Tuning a minibinder against Cryptococcus chitin deacetylase 3

The target is the NodB homology domain of chitin deacetylase 3 from Cryptococcus neoformans var. neoformans, serotype D. Its binding site is a mostly helical surface, approached here by a 63-residue minibinder with three helices.

Target sequence: KVWALSFDDGPTDVSPALYDYLAQNNISSSATHFMIGGNIITSPQSVLIAIEAGGHLAVHTWSHPYMTTLTNEQVVAELGWTMQALSDLNGGRIPLYWRPPYGDVDNRVRAIAKGVFGLVTVLWDSDTNDWAISDQPDQYSVASVEAYFDTLVTGNRTQGLLLLEHELDNNTVEVFETEYPKAVANGWSVK

Starting binder sequence: SKYLKDIKEEKLKEAFEEIFDEADKKIDKLDPKSKETIYIKKILKKMKEGAGKFIKEIIKAIQ

Modelled complex:
């Protein structure tokens, strides 16, 4: 029972608190952060916190667009500048993975990401909908998202978990911090 | 692949410049004297200085 831990959209104003939580639980090196270039450039010190704790960095484009709407050159720029920003902060280490905003990807975008940058495209198996608590409050609450998350981490799954979750705001961080101990109690290991 | 061969250096340069323009706008709203802003500007300056070489490496790699 392996949970491949990742968080999208960082760094944000809640990221340092999340990163402290991960460090306190000795799981920083198990987490992959899919970071937005525009957020990196305005908060590089938060990225350094993740790096110093041993976290893994990955690409989440520069401006979080629907990638399939972009020209080939725009796709290269969205990925390349974000890779460069991450590499500059992380001692020259090149990220290996990227996740498309909205899951919006096609064969063209995949081919560019792989062919130009060697980036492996990562999607997800289950969407936690943590992002929707703030975006769609008529349909989602902390309680409803945690109830769904409970079914993922406390059930009798035989496959590993690759969840879509975010470091967007206090709601998304709270959901993770509530559910992580339940997952551990149910025998899940983060890697 | 066929998608890589259609990438044009002049268009790639334009796409990179659009990103730099957006980054400059975000940074211009920050306190210019803060240690954080000075560090941010140093990062962006380094990226801009390397942009020409980075673009040429990309074009070379897709040929």
């Amino acid at each position: 029972k392996v949970w491949a831990l990742s968080f999208d959209d960082g760094p944000t104003d809640v990221s340092p608190a999340l990163y402290d939580y991960l460090a306190q639980n000795n799981i920083s090196s198990s987490a992959t952060h899919f970071m937005i270039g525009g957020n990196i450039i305005t908060s590089p010190q938060s990225v350094l916190i993740a790096i110093e704790a041993g976290g893994h960095l990955a690409v989440h484009t520069w401006s979080h667009p629907y990638m399939t709407t972009l020209t080939n050159e725009q796709v290269v720029a969205e990925l390349g500048w974000t890779m460069q920003a991450l590499s500059d902060l992380n001692g020259g280490r090149i990220p290996l993975y990227w996740r498309p905003p909205y899951g919006d990807v096609d064969n063209r975008v995949r081919a560019i990401a792989k062919g130009v940058f060697g980036l492996v495209t990562v999607l997800w198996d289950s969407d936690t909908n943590d992002w929707a608590i703030s975006d769609q409050p008529d349909q989602y609450s902390v309680a409803s998202v945690e109830a769904y998350f409970d079914t993922l981490v406390t059930g009798n799954r035989t496959q590993g978990l690759l969840l879509l979750e975010h470091e967007l705001d206090n709601n998304t961080v709270e959901v993770f911090e509530t559910e992580y101990p339940k997952a551990v109690a149910n025998g899940w290991s983060v890697k | 692949s066929k998608y890589l061969k259609d990438i044009k250096e002049e268009k790639l340069k334009e796409a990179f410049e659009e990103i730099f323009d957006e980054a400059d706008k975000k940074i211009d709203k920050l306190d210019p004297k803060s240690k954080e802003t000075i560090y941010i500007k140093k990062i962006l300056k380094k990226m801009k200085e390397g942009a020409g070489k980075f673009i040429k490496e990309i074009i070379k790699a897709i040929q």

The site includes a nonpolar patch of target W62, V76, A77 and W81, which faces binder helices 2 and 3. Target I41, T42 and P44 also meet helix 3, while helix 1 and the following loop reach target N72, E73, R108 and their neighbors. All structures and outcomes here are computed predictions about the interface, not measurements. Each design mutates the running best, initially the starting binder, and is compared with it.

Together, K26H, I40V and F54Y probably impair binding, according to the prediction. Binder H26 and V40 keep their predecessors' partners around target T42. Binder Y54 gains a hydrogen bond to the backbone of target G80 but leaves target W81, as does binder F20. The new bond may not repay the lost aromatic packing, and the mutations are dropped.

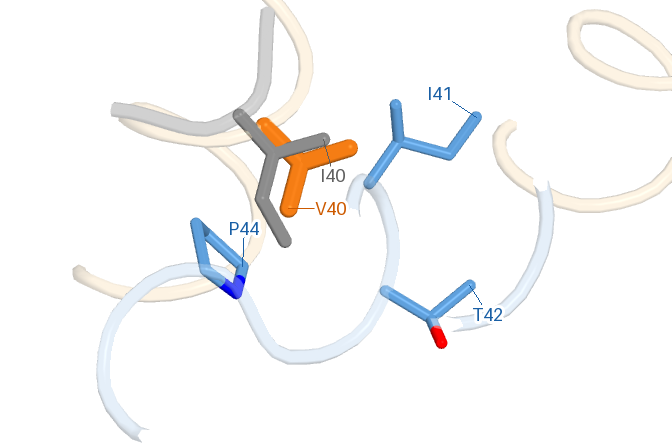
I40V is shown beside target I41, T42 and P44, with the old side chain gray, the new one orange and the target's residues blue. Only one of the repeated predictions is pictured each time, with dashes for its possible hydrogen bonds; some don't hold up in repeat predictions, and the text doesn't count them.

I7L, K26S and I43L are evaluated for their effect on binding, and the computed call is unfavorable. In the binder's loop, L7 adds target E73 and V76, but the short S26 only grazes target T42. Binder L43 exchanges target P44 for D88 and L89. Elsewhere, binder Y3 loses its backbone hydrogen bond to target N72, and binder I58 leaves target V76 and F117. The losses seem to outweigh the gains, and the starting binder stays.

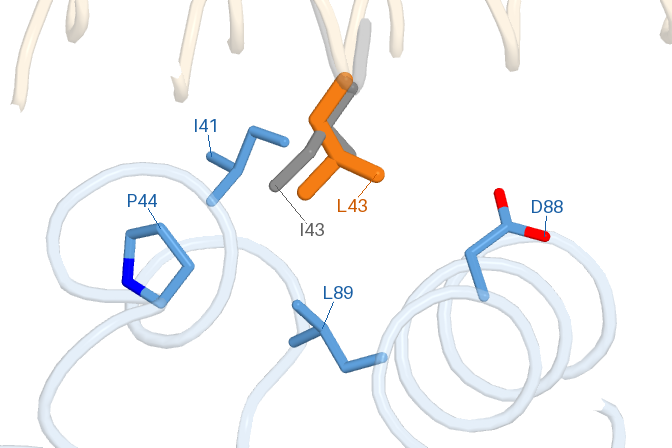
I43L is shown with target I41, P44, D88 and L89.

If Y3W and I43M go ahead, the running best is predicted to be far outperformed. In helix 1, the larger ring of binder W3 adds target N107 while keeping R108, A111 and the backbone hydrogen bond to N72. In helix 3, flexible binder M43 keeps target I41 and trades P44 for A85 and L89. Both plausibly fit the surface more fully, though neither can be credited alone. This design becomes the running best.

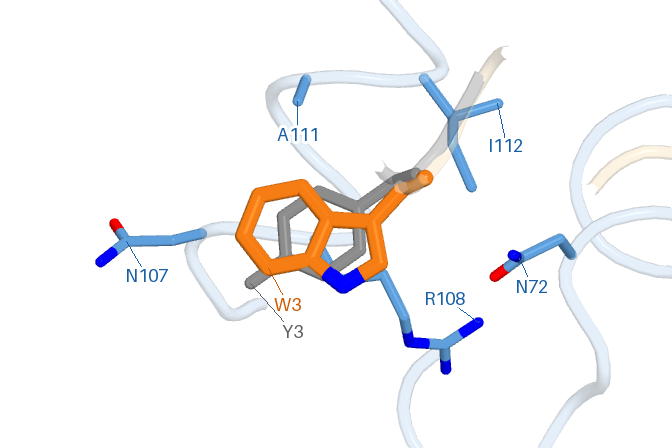
Y3W is shown with target N72, N107, R108, A111 and I112.

For K11N, K13H and E18K, the prediction is a probable wash. Along helix 2, binder N11 still meets target E73, binder H13 makes no lasting contact, and binder K18 only brushes target Q74. Even the charge reversal seems to matter little at this fringe. The mutations are not kept.

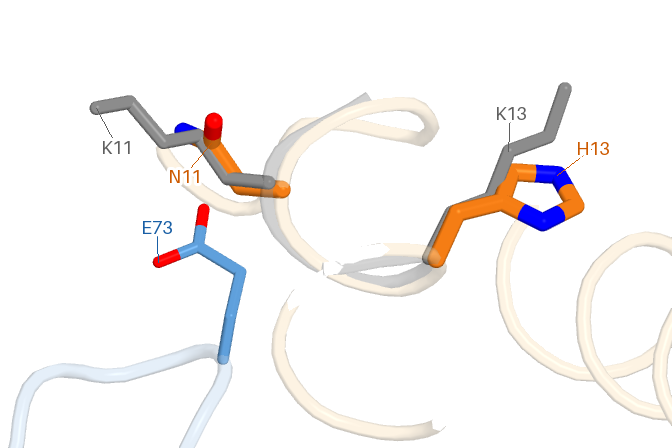
K11N and K13H are shown with target E73.

W3E, L4T and I7H probably impair binding, and by a large predicted margin. Binder position 3 gives up target N72, N107, R108 and A111, position 4 leaves target I112 and G115, and position 7 leaves target N72. Binder K8 also loses its backbone hydrogen bond to target E73. Replacing these hydrophobic side chains with polar ones appears to release helix 1, and the design is set aside.

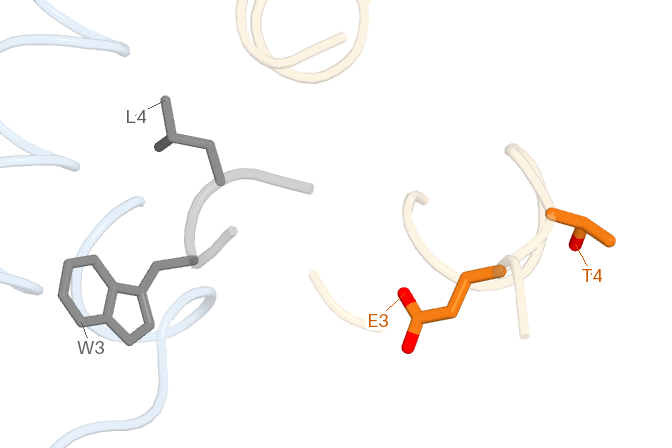
W3E and L4T are shown with the old binder laid onto the new pose, and no target residue near enough to draw.

Y39L and A51V receive a neutral call for predicted binding. In helix 3, binder L39 keeps target P44 but no longer reaches L89, while binder V51 rests against target W81 as alanine did. Small gains by binder F16 and I19 may offset the losses. The running best is unchanged.

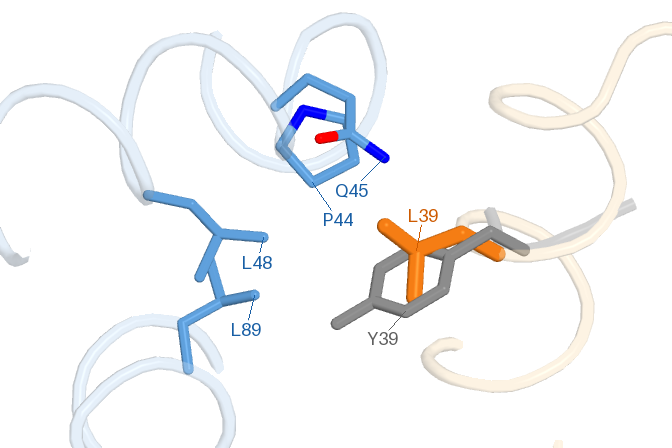
Y39L is shown with target P44, Q45, L48 and L89.

If K11W, A15M and Y39L go ahead, the running best is expected to remain much the better binder. The mutant cannot be placed reliably on the target, so its contacts are unknown. Because Y39L is tolerated alongside A51V, suspicion falls on binder positions 11 and 15, where added bulk could crowd target E73 and Q74. Nothing carries forward.

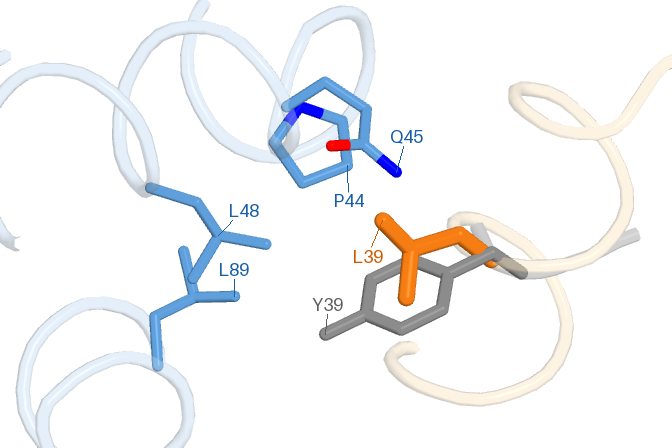
Y39L in this design is shown near target P44, Q45, L48 and L89.

For E36Y and I40W, the prediction is a probable impairment, and a large one. In helix 3, binder Y36 still touches target Q45 but lacks the glutamate's hydrogen bond to its backbone. Binder W40 bonds to the backbone of target I41, yet abandons T42 and P44. Tryptophan may be too bulky where isoleucine meets all three, although the two mutations are not tested apart. Both are dropped.

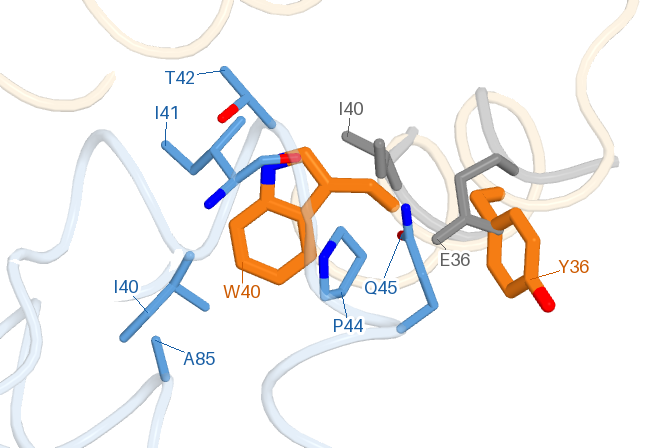
Binder mutations I40W and E36Y are shown with target I41, T42, P44 and Q45 among their neighbors.

D6E, Y39F and I59M probably improve binding slightly in the prediction. Binder E6 remains at the margin of target N72 and E73, binder F39 keeps target P44 and L89, and binder M59 has no consistent partner. Removing a hydroxyl could suit the nonpolar surroundings of position 39, but the unchanged contacts do not explain the gain. All three join the running best.

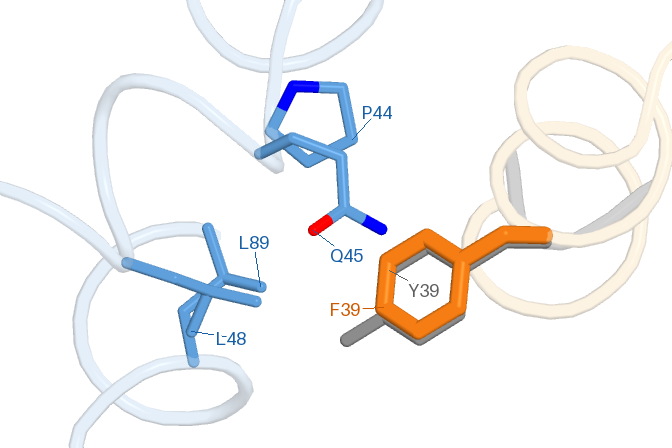
Y39F is shown with target P44, Q45, L48 and L89.

K13H, L30R and K46R are evaluated together, and the computed call is slightly favorable. None of the old residues holds the target consistently, and neither does H13. Binder R30, however, reaches from its loop to lie against target T42 and hydrogen bond to its backbone, while binder R46 in helix 3 forms a salt bridge with target D88. Arginine's reach and charged tip may account for the gain. All three are kept.

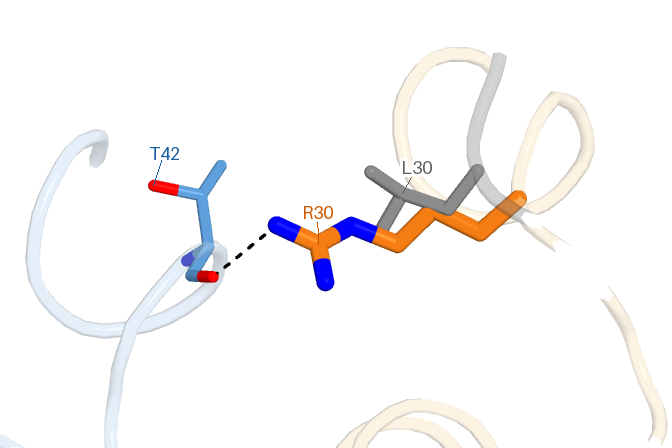
L30R is shown with target T42.

If K11R, M43I and I58L go ahead, the running best is predicted to stay the better binder. Binder R11 gains a salt bridge with target E73, but binder I43 withdraws from target A85, D88 and L89 toward I41 and P44. Late in helix 3, binder L58 keeps target V116 while losing V76 and F117. A new charge pair apparently cannot make up for the altered packing, and the design is dropped.

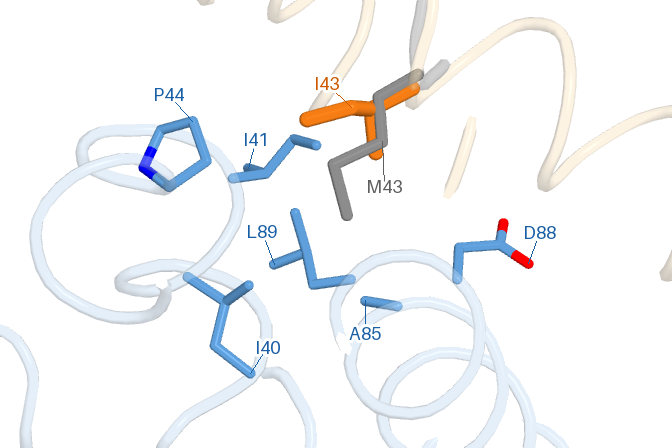
M43I is shown with target I41, P44, A85, D88 and L89 among its neighbors.

For W3Y and I27L, the modelled effect on binding is a probable impairment. Binder Y3 retains target R108 and the backbone hydrogen bond to N72, but loses N107 and A111. In helix 2, binder L27 loses the contact that isoleucine makes with target I41. Thinner packing at either place could be responsible, and neither mutation is kept.

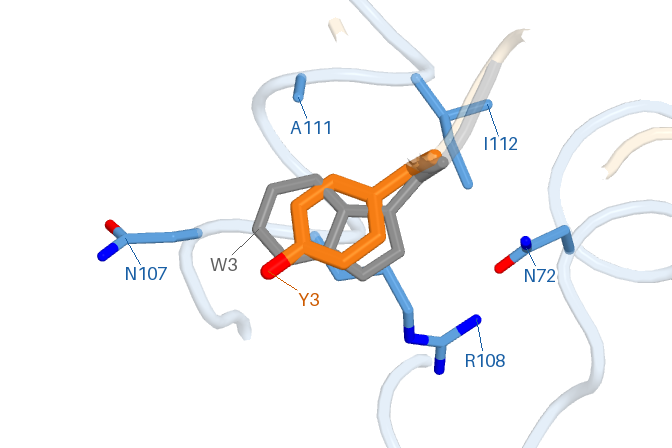
W3Y is shown with target N72, N107, R108, A111 and I112.

K11N, R30Y and M43I probably make no difference to predicted binding. Binder N11 keeps target E73, binder Y30 loses the hydrogen bond to target T42, and binder I43 again shifts to target I41 and P44. A new hydrogen bond from binder E6 to target N72 may help compensate. Isoleucine can thus be tolerated at position 43, which points toward I58L or K11R in the earlier setback with M43I. The running best stands.

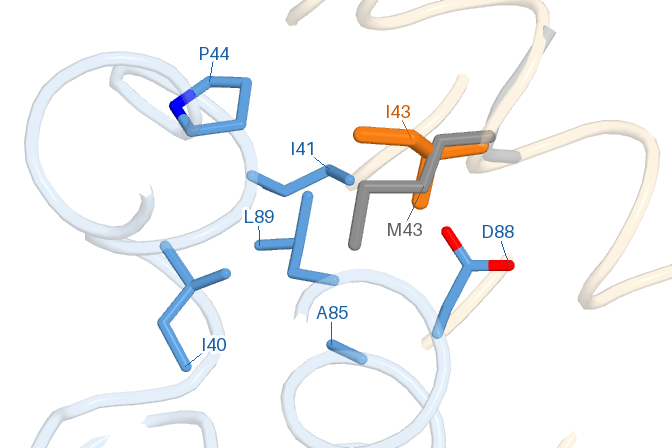
M43I in this design is shown near target I41, P44, A85, D88 and L89.

K11N and F20L receive a slightly favorable call for predicted binding. In helix 2, binder N11 still meets target E73 and binder L20 still meets target W81. Elsewhere, binder M43 and L44 gain target I41 as binder I27 loses it, and binder F54 regains target W81. Since K11N also appears in neutral designs, the smaller leucine may be letting the helices settle, though it is never tested alone. Both are carried forward.

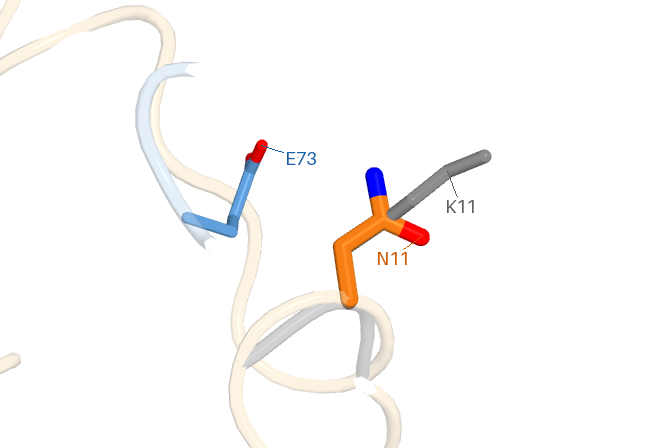
K11N is shown with target E73.

If W3Y and A51Q go ahead, the running best is expected to be roughly matched. Binder Y3 loses target N107 but this time keeps A111, along with R108 and the bond to N72. Binder Q51 lies against target W81 as alanine did. Tyrosine can evidently serve at position 3, so I27L may have contributed to the earlier loss with W3Y. The mutations are not adopted.

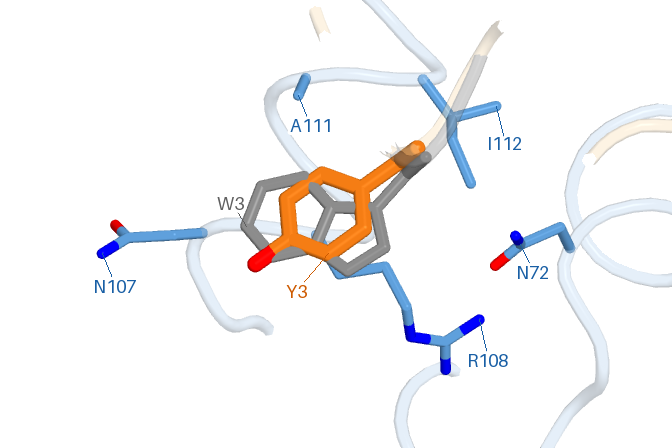
W3Y in this design is shown near target N72, N107, R108, A111 and I112.

The best design overall carries Y3W, D6E, K11N, K13H, F20L, L30R, Y39F, I43M, K46R and I59M, and is predicted to bind far better than the starting binder, with a confidently modelled interface.

Final binder sequence: SKWLKEIKEENLHEAFEEILDEADKKIDKRDPKSKETIFIKKMLKRMKEGAGKFIKEIMKAIQ

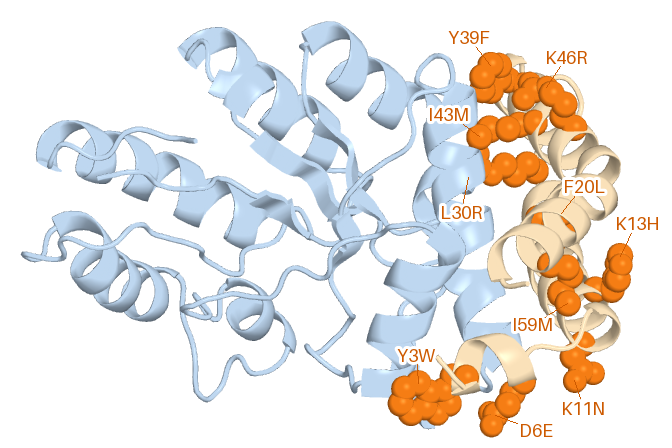
The whole final complex is shown with the target pale blue, the binder pale orange and the side chains that differ from the start as orange spheres.

Against this target, the predictions favor a broad hydrophobic face. Binder F16, I19, L20, M47, A51 and F54 surround target W81, and binder I58 spans target V76, V116 and F117. Helix 1 does best with an aromatic residue at position 3, against target R108 and A111, and a nonpolar leucine at position 4. Around target I41, P44 and L89, the favored binder residues are F39, I40 and M43, although leucine at 39 and isoleucine at 43 can be tolerated. Arginines at binder positions 30 and 46 accompany a small gain, but only the R30 hydrogen bond is evident in the final interface.

The predictions argue against making binder positions 3, 4 and 7 polar together, adding bulk at 11 and 15, or placing large aromatics at 36 and 40. Each warning rests on combined mutations. They also discourage trading close nonpolar packing for a single new hydrogen bond or salt bridge.